Side-chain replacements in a nanobody designed against a Thalassoglobus DUF4279 protein

The target was a DUF4279 domain-containing protein from Thalassoglobus.

Target sequence: MSVLRVYGQSLDLDAALAACRLKVCATQCRGEKGVSDSDRGFSQNAIFVEFTDVGIDDFERQVENALSFLSQNQTAIADLVGARGVEEAYLDCCIPRLDVAAQSAVFSTRLVHAAGRLNLGLCLSLYEVS

Starting nanobody, numbered sequentially along the chain: EVQLVESGGGLVQPGGSLRLSCTASGMTTFIPPMGWYRQAPGNQRELAATIFHGGYKNYADSVKGRFTISRDKNTVYLQMNSLKPEDTAVYYCHLTALPTPRSAVQYWGQGTQVTVSS

In silico complex, binder last:
Amino acid sequence: MSVLRVYGQSLDLDAALAACRLKVCATQCRGEKGVSDSDRGFSQNAIFVEFTDVGIDDFERQVENALSFLSQNQTAIADLVGARGVEEAYLDCCIPRLDVAAQSAVFSTRLVHAAGRLNLGLCLSLYEVS
Amino acid sequence: EVQLVESGGGLVQPGGSLRLSCTASGMTTFIPPMGWYRQAPGNQRELAATIFHGGYKNYADSVKGRFTISRDKNTVYLQMNSLKPEDTAVYYCHLTALPTPRSAVQYWGQGTQVTVSS
């Protein structure tokens, strides 16, 4: 799940997708039932863009590919993140959940700066493995 | 509402093969991690295989080399070859969705029985 995630309750998906110059891999529509036992469905519209196909086992390369993605697509990302109704946007990287007392993953200073300039948060998703 | 519908379980002799499938309905084109867990009688549910966005695949050591996971959009498949009596279990389709930036939701199928027996 190495994706740019863009969320907003009032995000106009049709308009944002029509203007988007990034390859969108998925969307989420507010109110569609597809998540929890809530009868309200999804609470926000969302757009997802894959930035690398690097696996869960190589966090450092996910960070390097995220940095390349931001560098190569600055204007397209800024336009998407700045679209009307966008409330939050994140780069989501993934690591395996380990059975250890402590586990760390370090985002490089360069990625932190590049993401910050584009109003992107950083997200780390931990997935169970074997 | 998201629903996971499994099929393909059954009774097979040792050394045989089965192909499980699971379709996630009630979702748009979102492609969350999907996979299979299994539970033998008296045991805890354990991970068998997961497929991630981008095609990365994770397998339990006990099935590696014998099982192959694959995905076509909202449908995940588990090709199970060289089946052993130890593979006898209920197999549950599983997915993890991230509907908000701060929460994950896990979905489970109803389960399909796989029995490997003479």

Every structure and binding outcome described here was predicted by computation, and none was measured.

1. The first mutant put tyrosine in place of Asn58 in the nanobody's CDR2, with leucine in place of Thr100 and methionine in place of Pro101 in CDR3. Predicted affinity fell. In the parent, Asn58 had rested against target Val129, Thr100 had only grazed the target, and Pro101 had nestled against target Tyr7, Glu88 and Tyr90. The mutant could not be placed reliably, so its contacts were unknown, and no single replacement could be blamed. The starting design remained the parent.

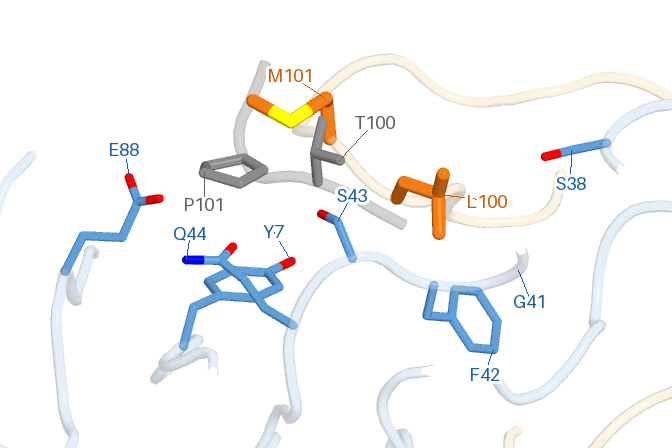
Leucine in place of Thr100 and methionine in place of Pro101 near target Tyr7, Ser43 and Glu88, with old side chains gray, new ones orange and target residues blue. Each close-up shows one of several predicted models, with close polar atoms joined by dashes; only those that persist from model to model count as bonds in the text.

2. Arginine in place of Pro32, in CDR1, brought a large predicted gain. Proline had merely brushed target Met1. Arginine formed a salt bridge with target Asp92, hydrogen-bonded to Ser125 and Tyr127, and lay against that tyrosine. Nearby, binder Thr28 and Thr29 gained hydrogen bonds to target Glu32 and Gln28, respectively. The long, positive side chain apparently reached an acidic partner unavailable to proline, and may also have let the loop settle differently. This mutant became the parent.

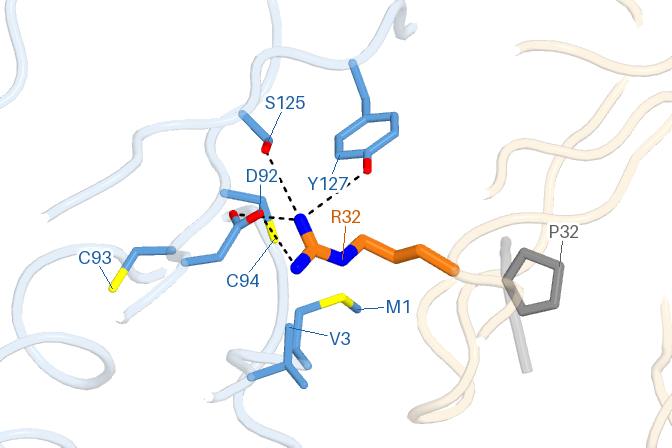
Arginine in place of Pro32, with target Met1, Asp92, Ser125 and Tyr127.

3. Proline in place of Arg32, serine in place of His53 in CDR2 and alanine in place of Thr96 in CDR3 were together predicted to be very harmful. The arginine's salt bridge and hydrogen bonds vanished, along with the bonds from binder Thr28 and Thr29. Ser53 preserved a hydrogen bond to target Glu50, while Ala96 scarcely reached target Tyr127. Undoing the previous gain was the likeliest cause, although the other replacements could have contributed. The parent was kept.

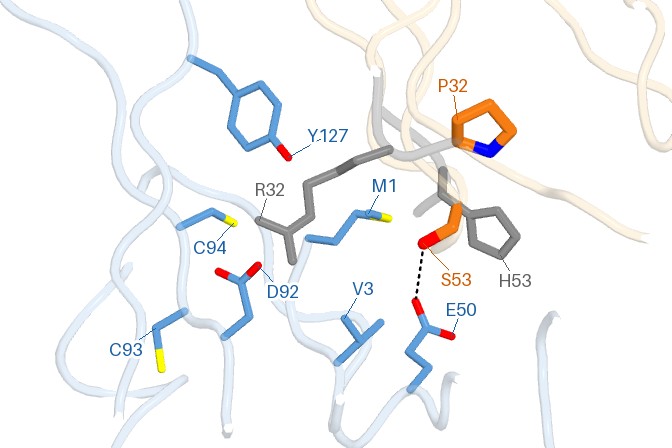
Proline in place of Arg32 and serine in place of His53, with target Met1, Glu50, Asp92 and Tyr127.

4. With serine in place of Thr28 in CDR1, predicted affinity fell sharply. Threonine had hydrogen-bonded to target Glu32, but serine made no lasting contact, and neighboring binder Thr29 lost its hold on target Gln28 and Phe42. Both residues carry a hydroxyl, so threonine's extra methyl group probably mattered by favoring a suitable local conformation. Thr28 stayed.

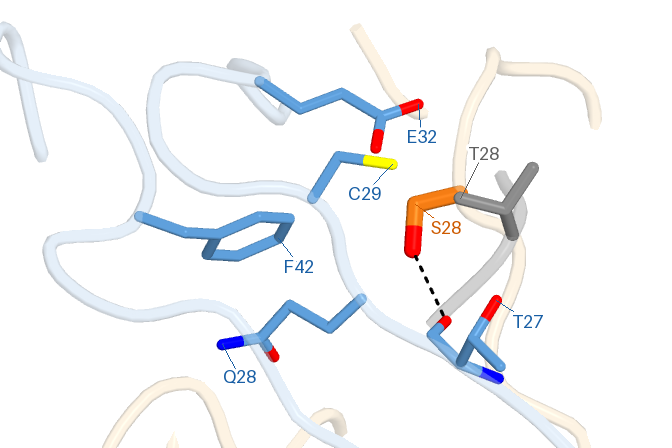
Serine in place of Thr28, with target Thr27, Gln28, Glu32 and Phe42.

5. Serine in place of Thr29, the next CDR1 residue, gave a predicted loss. Threonine had hydrogen-bonded to target Gln28 and leaned on Phe42, whereas serine only skimmed target Thr27 and Phe48. Binder Arg32 also lost its hydrogen bonds to target Ser125 and Tyr127. Threonine's combination of hydroxyl and methyl seemed better suited to this partly polar, partly aromatic patch, and it was retained.

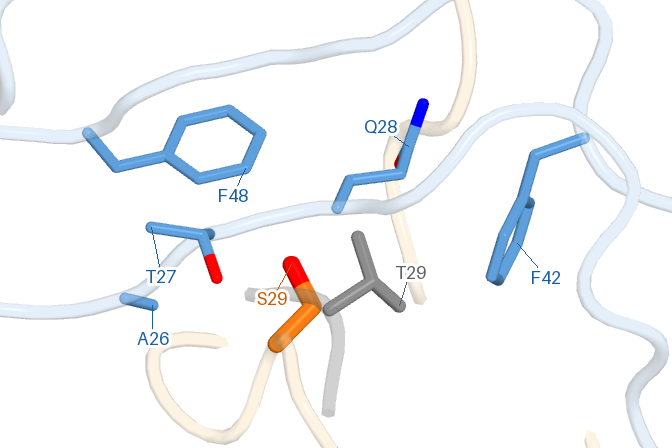
Serine in place of Thr29, with target Thr27, Gln28, Phe42 and Phe48.

6. Threonine in place of Tyr107, at the end of CDR3, was predicted to be very harmful. Tyrosine had covered Val35 and Ser36 in a target loop, and without it no dependable binding arrangement emerged. A small side chain presumably could not substitute for the broad ring, either against that loop or in supporting CDR3. The parent was unchanged.

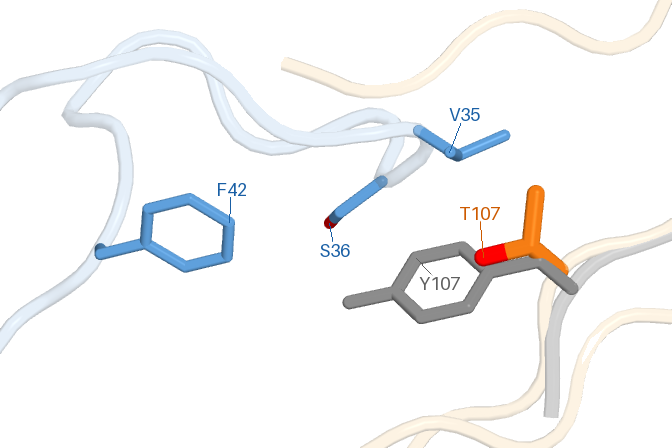
Threonine in place of Tyr107, laid onto the parent's pose, with target Val35, Ser36 and Phe42.

7. Tryptophan in place of Thr96 in CDR3 caused a large predicted loss. Both side chains touched target Tyr127, but in the mutant, binder Arg32 lost its salt bridge to target Asp92 and its hydrogen bonds to Ser125 and Tyr127. Because binder positions 32 and 96 met the same tyrosine, the bulky indole may have crowded the arginine out of position. Thr96 was kept.

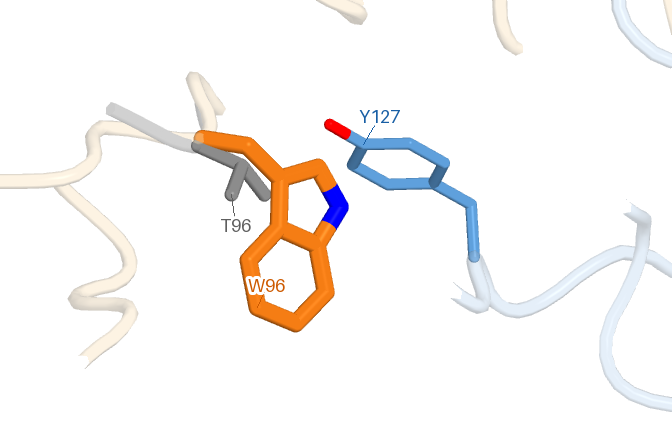
Tryptophan in place of Thr96, with target Tyr127.

8. Lysine in place of Asn58 in CDR2 made predicted affinity fall steeply. Lysine still touched target Val129 but lacked asparagine's hydrogen bond to the backbone of Ser130. Elsewhere, binder Tyr37 lost its bond to target Glu128, and binder Phe30 and Arg32 also shed contacts. These scattered changes suggested that lysine's length or charge disturbed the fit beyond the local hydrogen bond. The mutant was dropped.

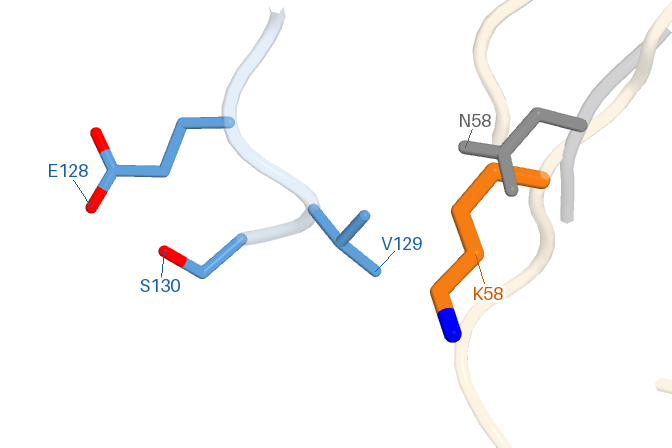
Lysine in place of Asn58, with target Glu128, Val129 and Ser130.

9. This mutant combined tyrosine in place of Phe30 and histidine in place of Arg32 in CDR1 with lysine in place of Gly54 in CDR2. It was predicted to be harmful. Phenylalanine had occupied a hydrophobic patch formed by target Val3, Cys25, Ala26 and Phe48, which the more polar tyrosine largely left, though binder Ile31 took up some of those contacts. His32 found no steady partner. Lys54 made new salt bridges to target Glu50 and Asp53, but these apparently did not offset the disruption in CDR1. The individual effects could not be separated, and the parent stood.

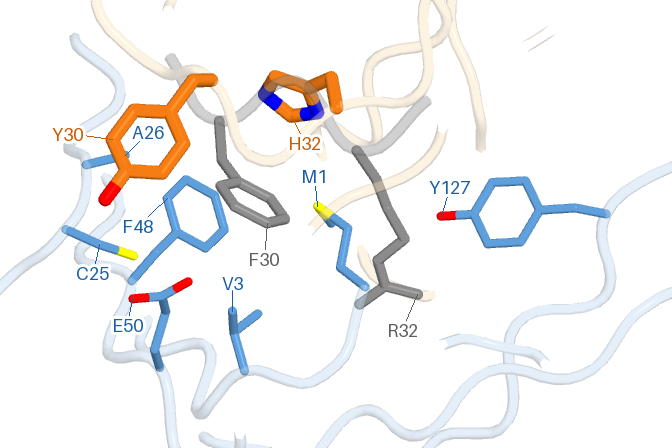
Histidine in place of Arg32 and tyrosine in place of Phe30, with target Val3, Cys25, Phe48 and Tyr127.

10. Glycine in place of Leu98 in CDR3 produced a large predicted loss. Leucine had pressed against target Arg5 while its backbone hydrogen-bonded to Tyr7. The mutant had no trustworthy placement on the target. Glycine removes the side chain and frees the backbone, so lost packing and a looser loop were both plausible causes. Leu98 remained.

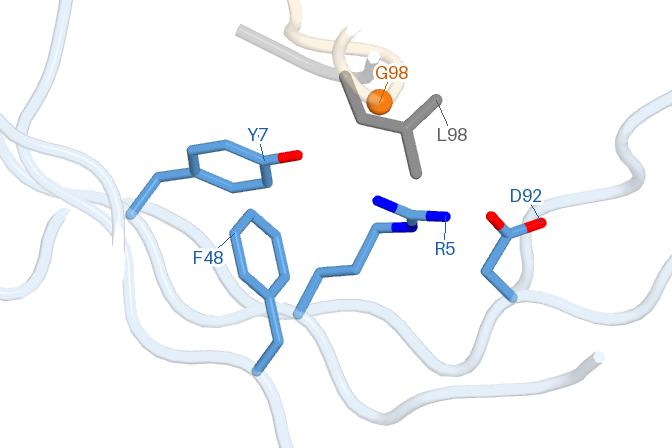
Glycine in place of Leu98, with target Arg5, Tyr7, Phe48 and Asp92.

11. Serine in place of His53 and threonine in place of Lys57 in CDR2 came with serine in place of Thr100 in CDR3. Predicted affinity rose greatly. Locally, little changed: Ser53 kept the hydrogen bond to target Glu50, position 57 still had no steady contact, and Ser100 kept a backbone bond to target Arg5. Elsewhere, binder Thr28 gained a bond to the backbone of target Thr27, binder Phe30 reached target Glu50, and binder Tyr56 reached target Met1. Binder Arg32 lost its hydrogen bonds to target Ser125 and Tyr127 but kept its salt bridge, suggesting that those bonds were dispensable. The interface may have settled more favorably, though the contacts did not show which replacement was responsible. All three were carried into the new parent.

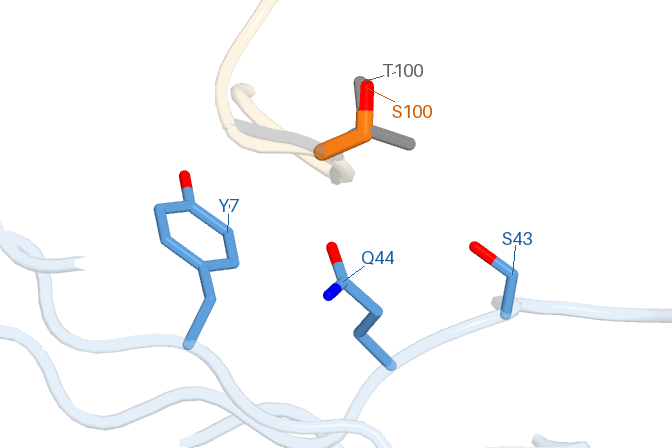
Serine in place of Thr100, with target Tyr7, Ser43 and Gln44.

12. Aspartate in place of Pro101 in CDR3 was predicted to be strongly harmful. Proline had fitted among target Tyr7, Gln44, Glu88 and Tyr90, and the mutant yielded no reliable complex. A negative charge near Glu88 was probably unfavorable. The first mutant, which had uncharged methionine here among other changes, also lacked a reliable placement, so proline's compact, rigid ring may itself have mattered. Pro101 was retained.

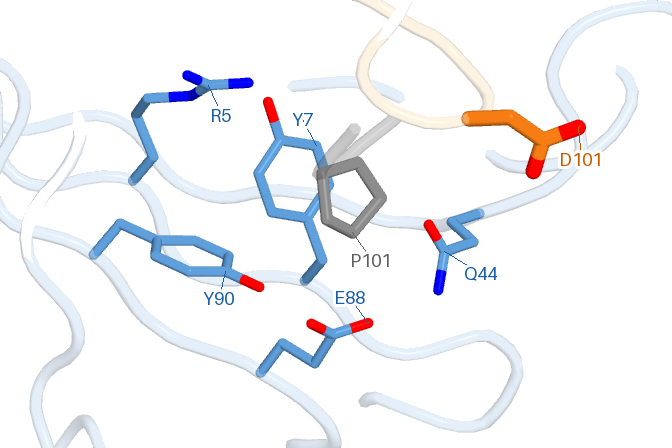
Aspartate in place of Pro101, laid onto the parent's pose, with target Tyr7, Gln44, Glu88 and Tyr90.

13. Methionine in place of Ser53 and threonine in place of Tyr59 in CDR2, plus leucine in place of Thr96 in CDR3, led to a large predicted loss. Met53 traded the hydrogen bond to target Glu50 for packing against Val3, Cys25 and Glu50. Position 59 lost its backbone bond to target Ser130, while Leu96 still touched target Tyr127. Binder Thr28 and Thr29 lost their backbone pairing with target Thr27. Added bulk at 53 or 96 may have displaced CDR1, but neither effect was isolated. None of the replacements was kept.

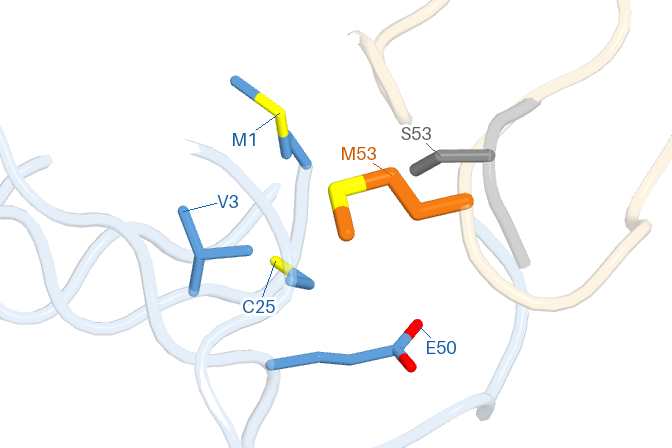
Methionine in place of Ser53, with target Met1, Val3, Cys25 and Glu50.

14. Isoleucine in place of Asn58 in CDR2 was predicted to be harmless, with no clear gain. It stayed against target Val129 but gave up asparagine's hydrogen bonds to Ser130, while binder Tyr56 and Arg32 gained bonds to target Asp57 and Tyr127, respectively. Asparagine's bonds therefore seemed replaceable, which supported length or charge as the trouble with lysine. The parent kept Asn58.

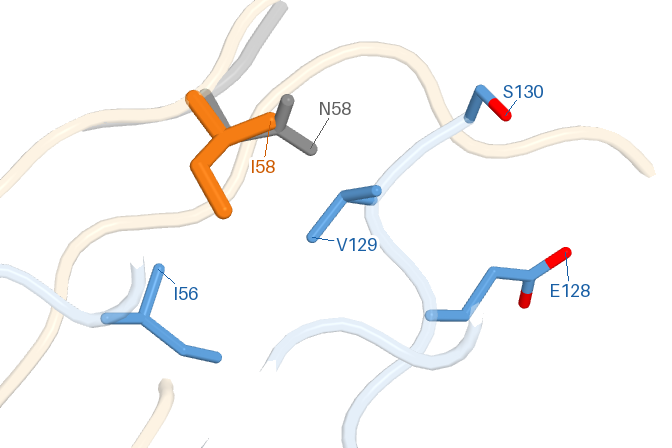
Isoleucine in place of Asn58, with target Ile56, Glu128, Val129 and Ser130.

15. Threonine in place of Ser100 restored the original CDR3 residue and left predicted affinity essentially unchanged. Both residues bonded to target Arg5 through their backbone, which probably explained why the methyl group mattered little. By inference, the predicted gain in mutant 11 owed more to Ser53, Thr57 or both. The parent kept Ser100.

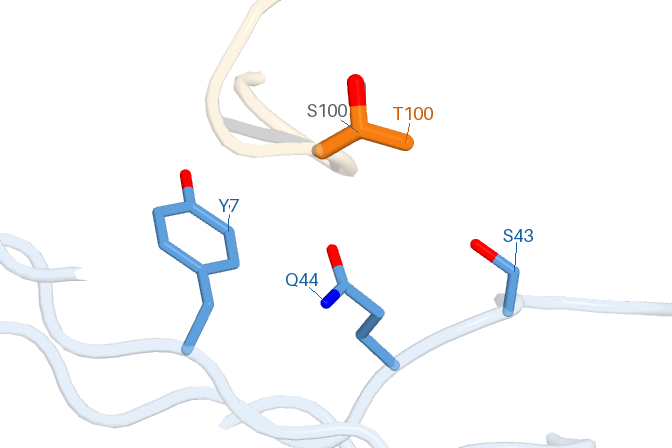
Threonine in place of Ser100, with target Tyr7, Ser43 and Gln44.

The best design overall was mutant 11, which carried Arg32, Ser53, Thr57 and Ser100 and showed a large predicted gain over the start, with a confidently modelled interface.

Final nanobody: EVQLVESGGGLVQPGGSLRLSCTASGMTTFIRPMGWYRQAPGNQRELAATIFSGGYTNYADSVKGRFTISRDKNTVYLQMNSLKPEDTAVYYCHLTALPSPRSAVQYWGQGTQVTVSS

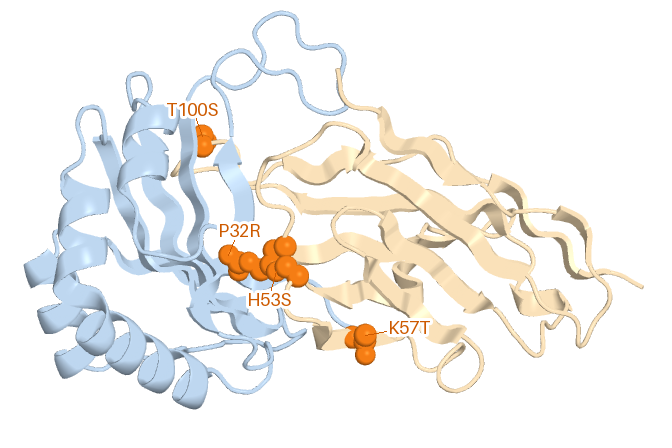
The whole final complex, with the target pale blue, the binder pale orange and the side chains that differ from the start as orange spheres.

Against this target, the predictions favored a CDR1 with arginine at 32, long enough to pair with target Asp92 while lying against Tyr127. They preferred threonine to serine at binder positions 28 and 29, alongside target Thr27 and Gln28. Binder Phe30 filled the hydrophobic patch around target Val3 and Phe48, although it was never changed alone. In CDR3, they favored leucine at 98 against target Arg5, proline at 101 against target Tyr7 and Tyr90, and tyrosine at 107 on the loop around target Val35. A small hydrogen-bonding residue at binder position 53 appeared to suit target Glu50, while position 58 accepted asparagine or isoleucine and position 100 accepted serine or threonine.

The predictions disfavored tryptophan at binder position 96, lysine at 58, aspartate at 101, and the smaller side chains tried at 28, 29, 98 and 107. Mutants that gained a local contact while giving up the salt bridge to target Asp92, or CDR1's hold on the target strand, also showed predicted losses.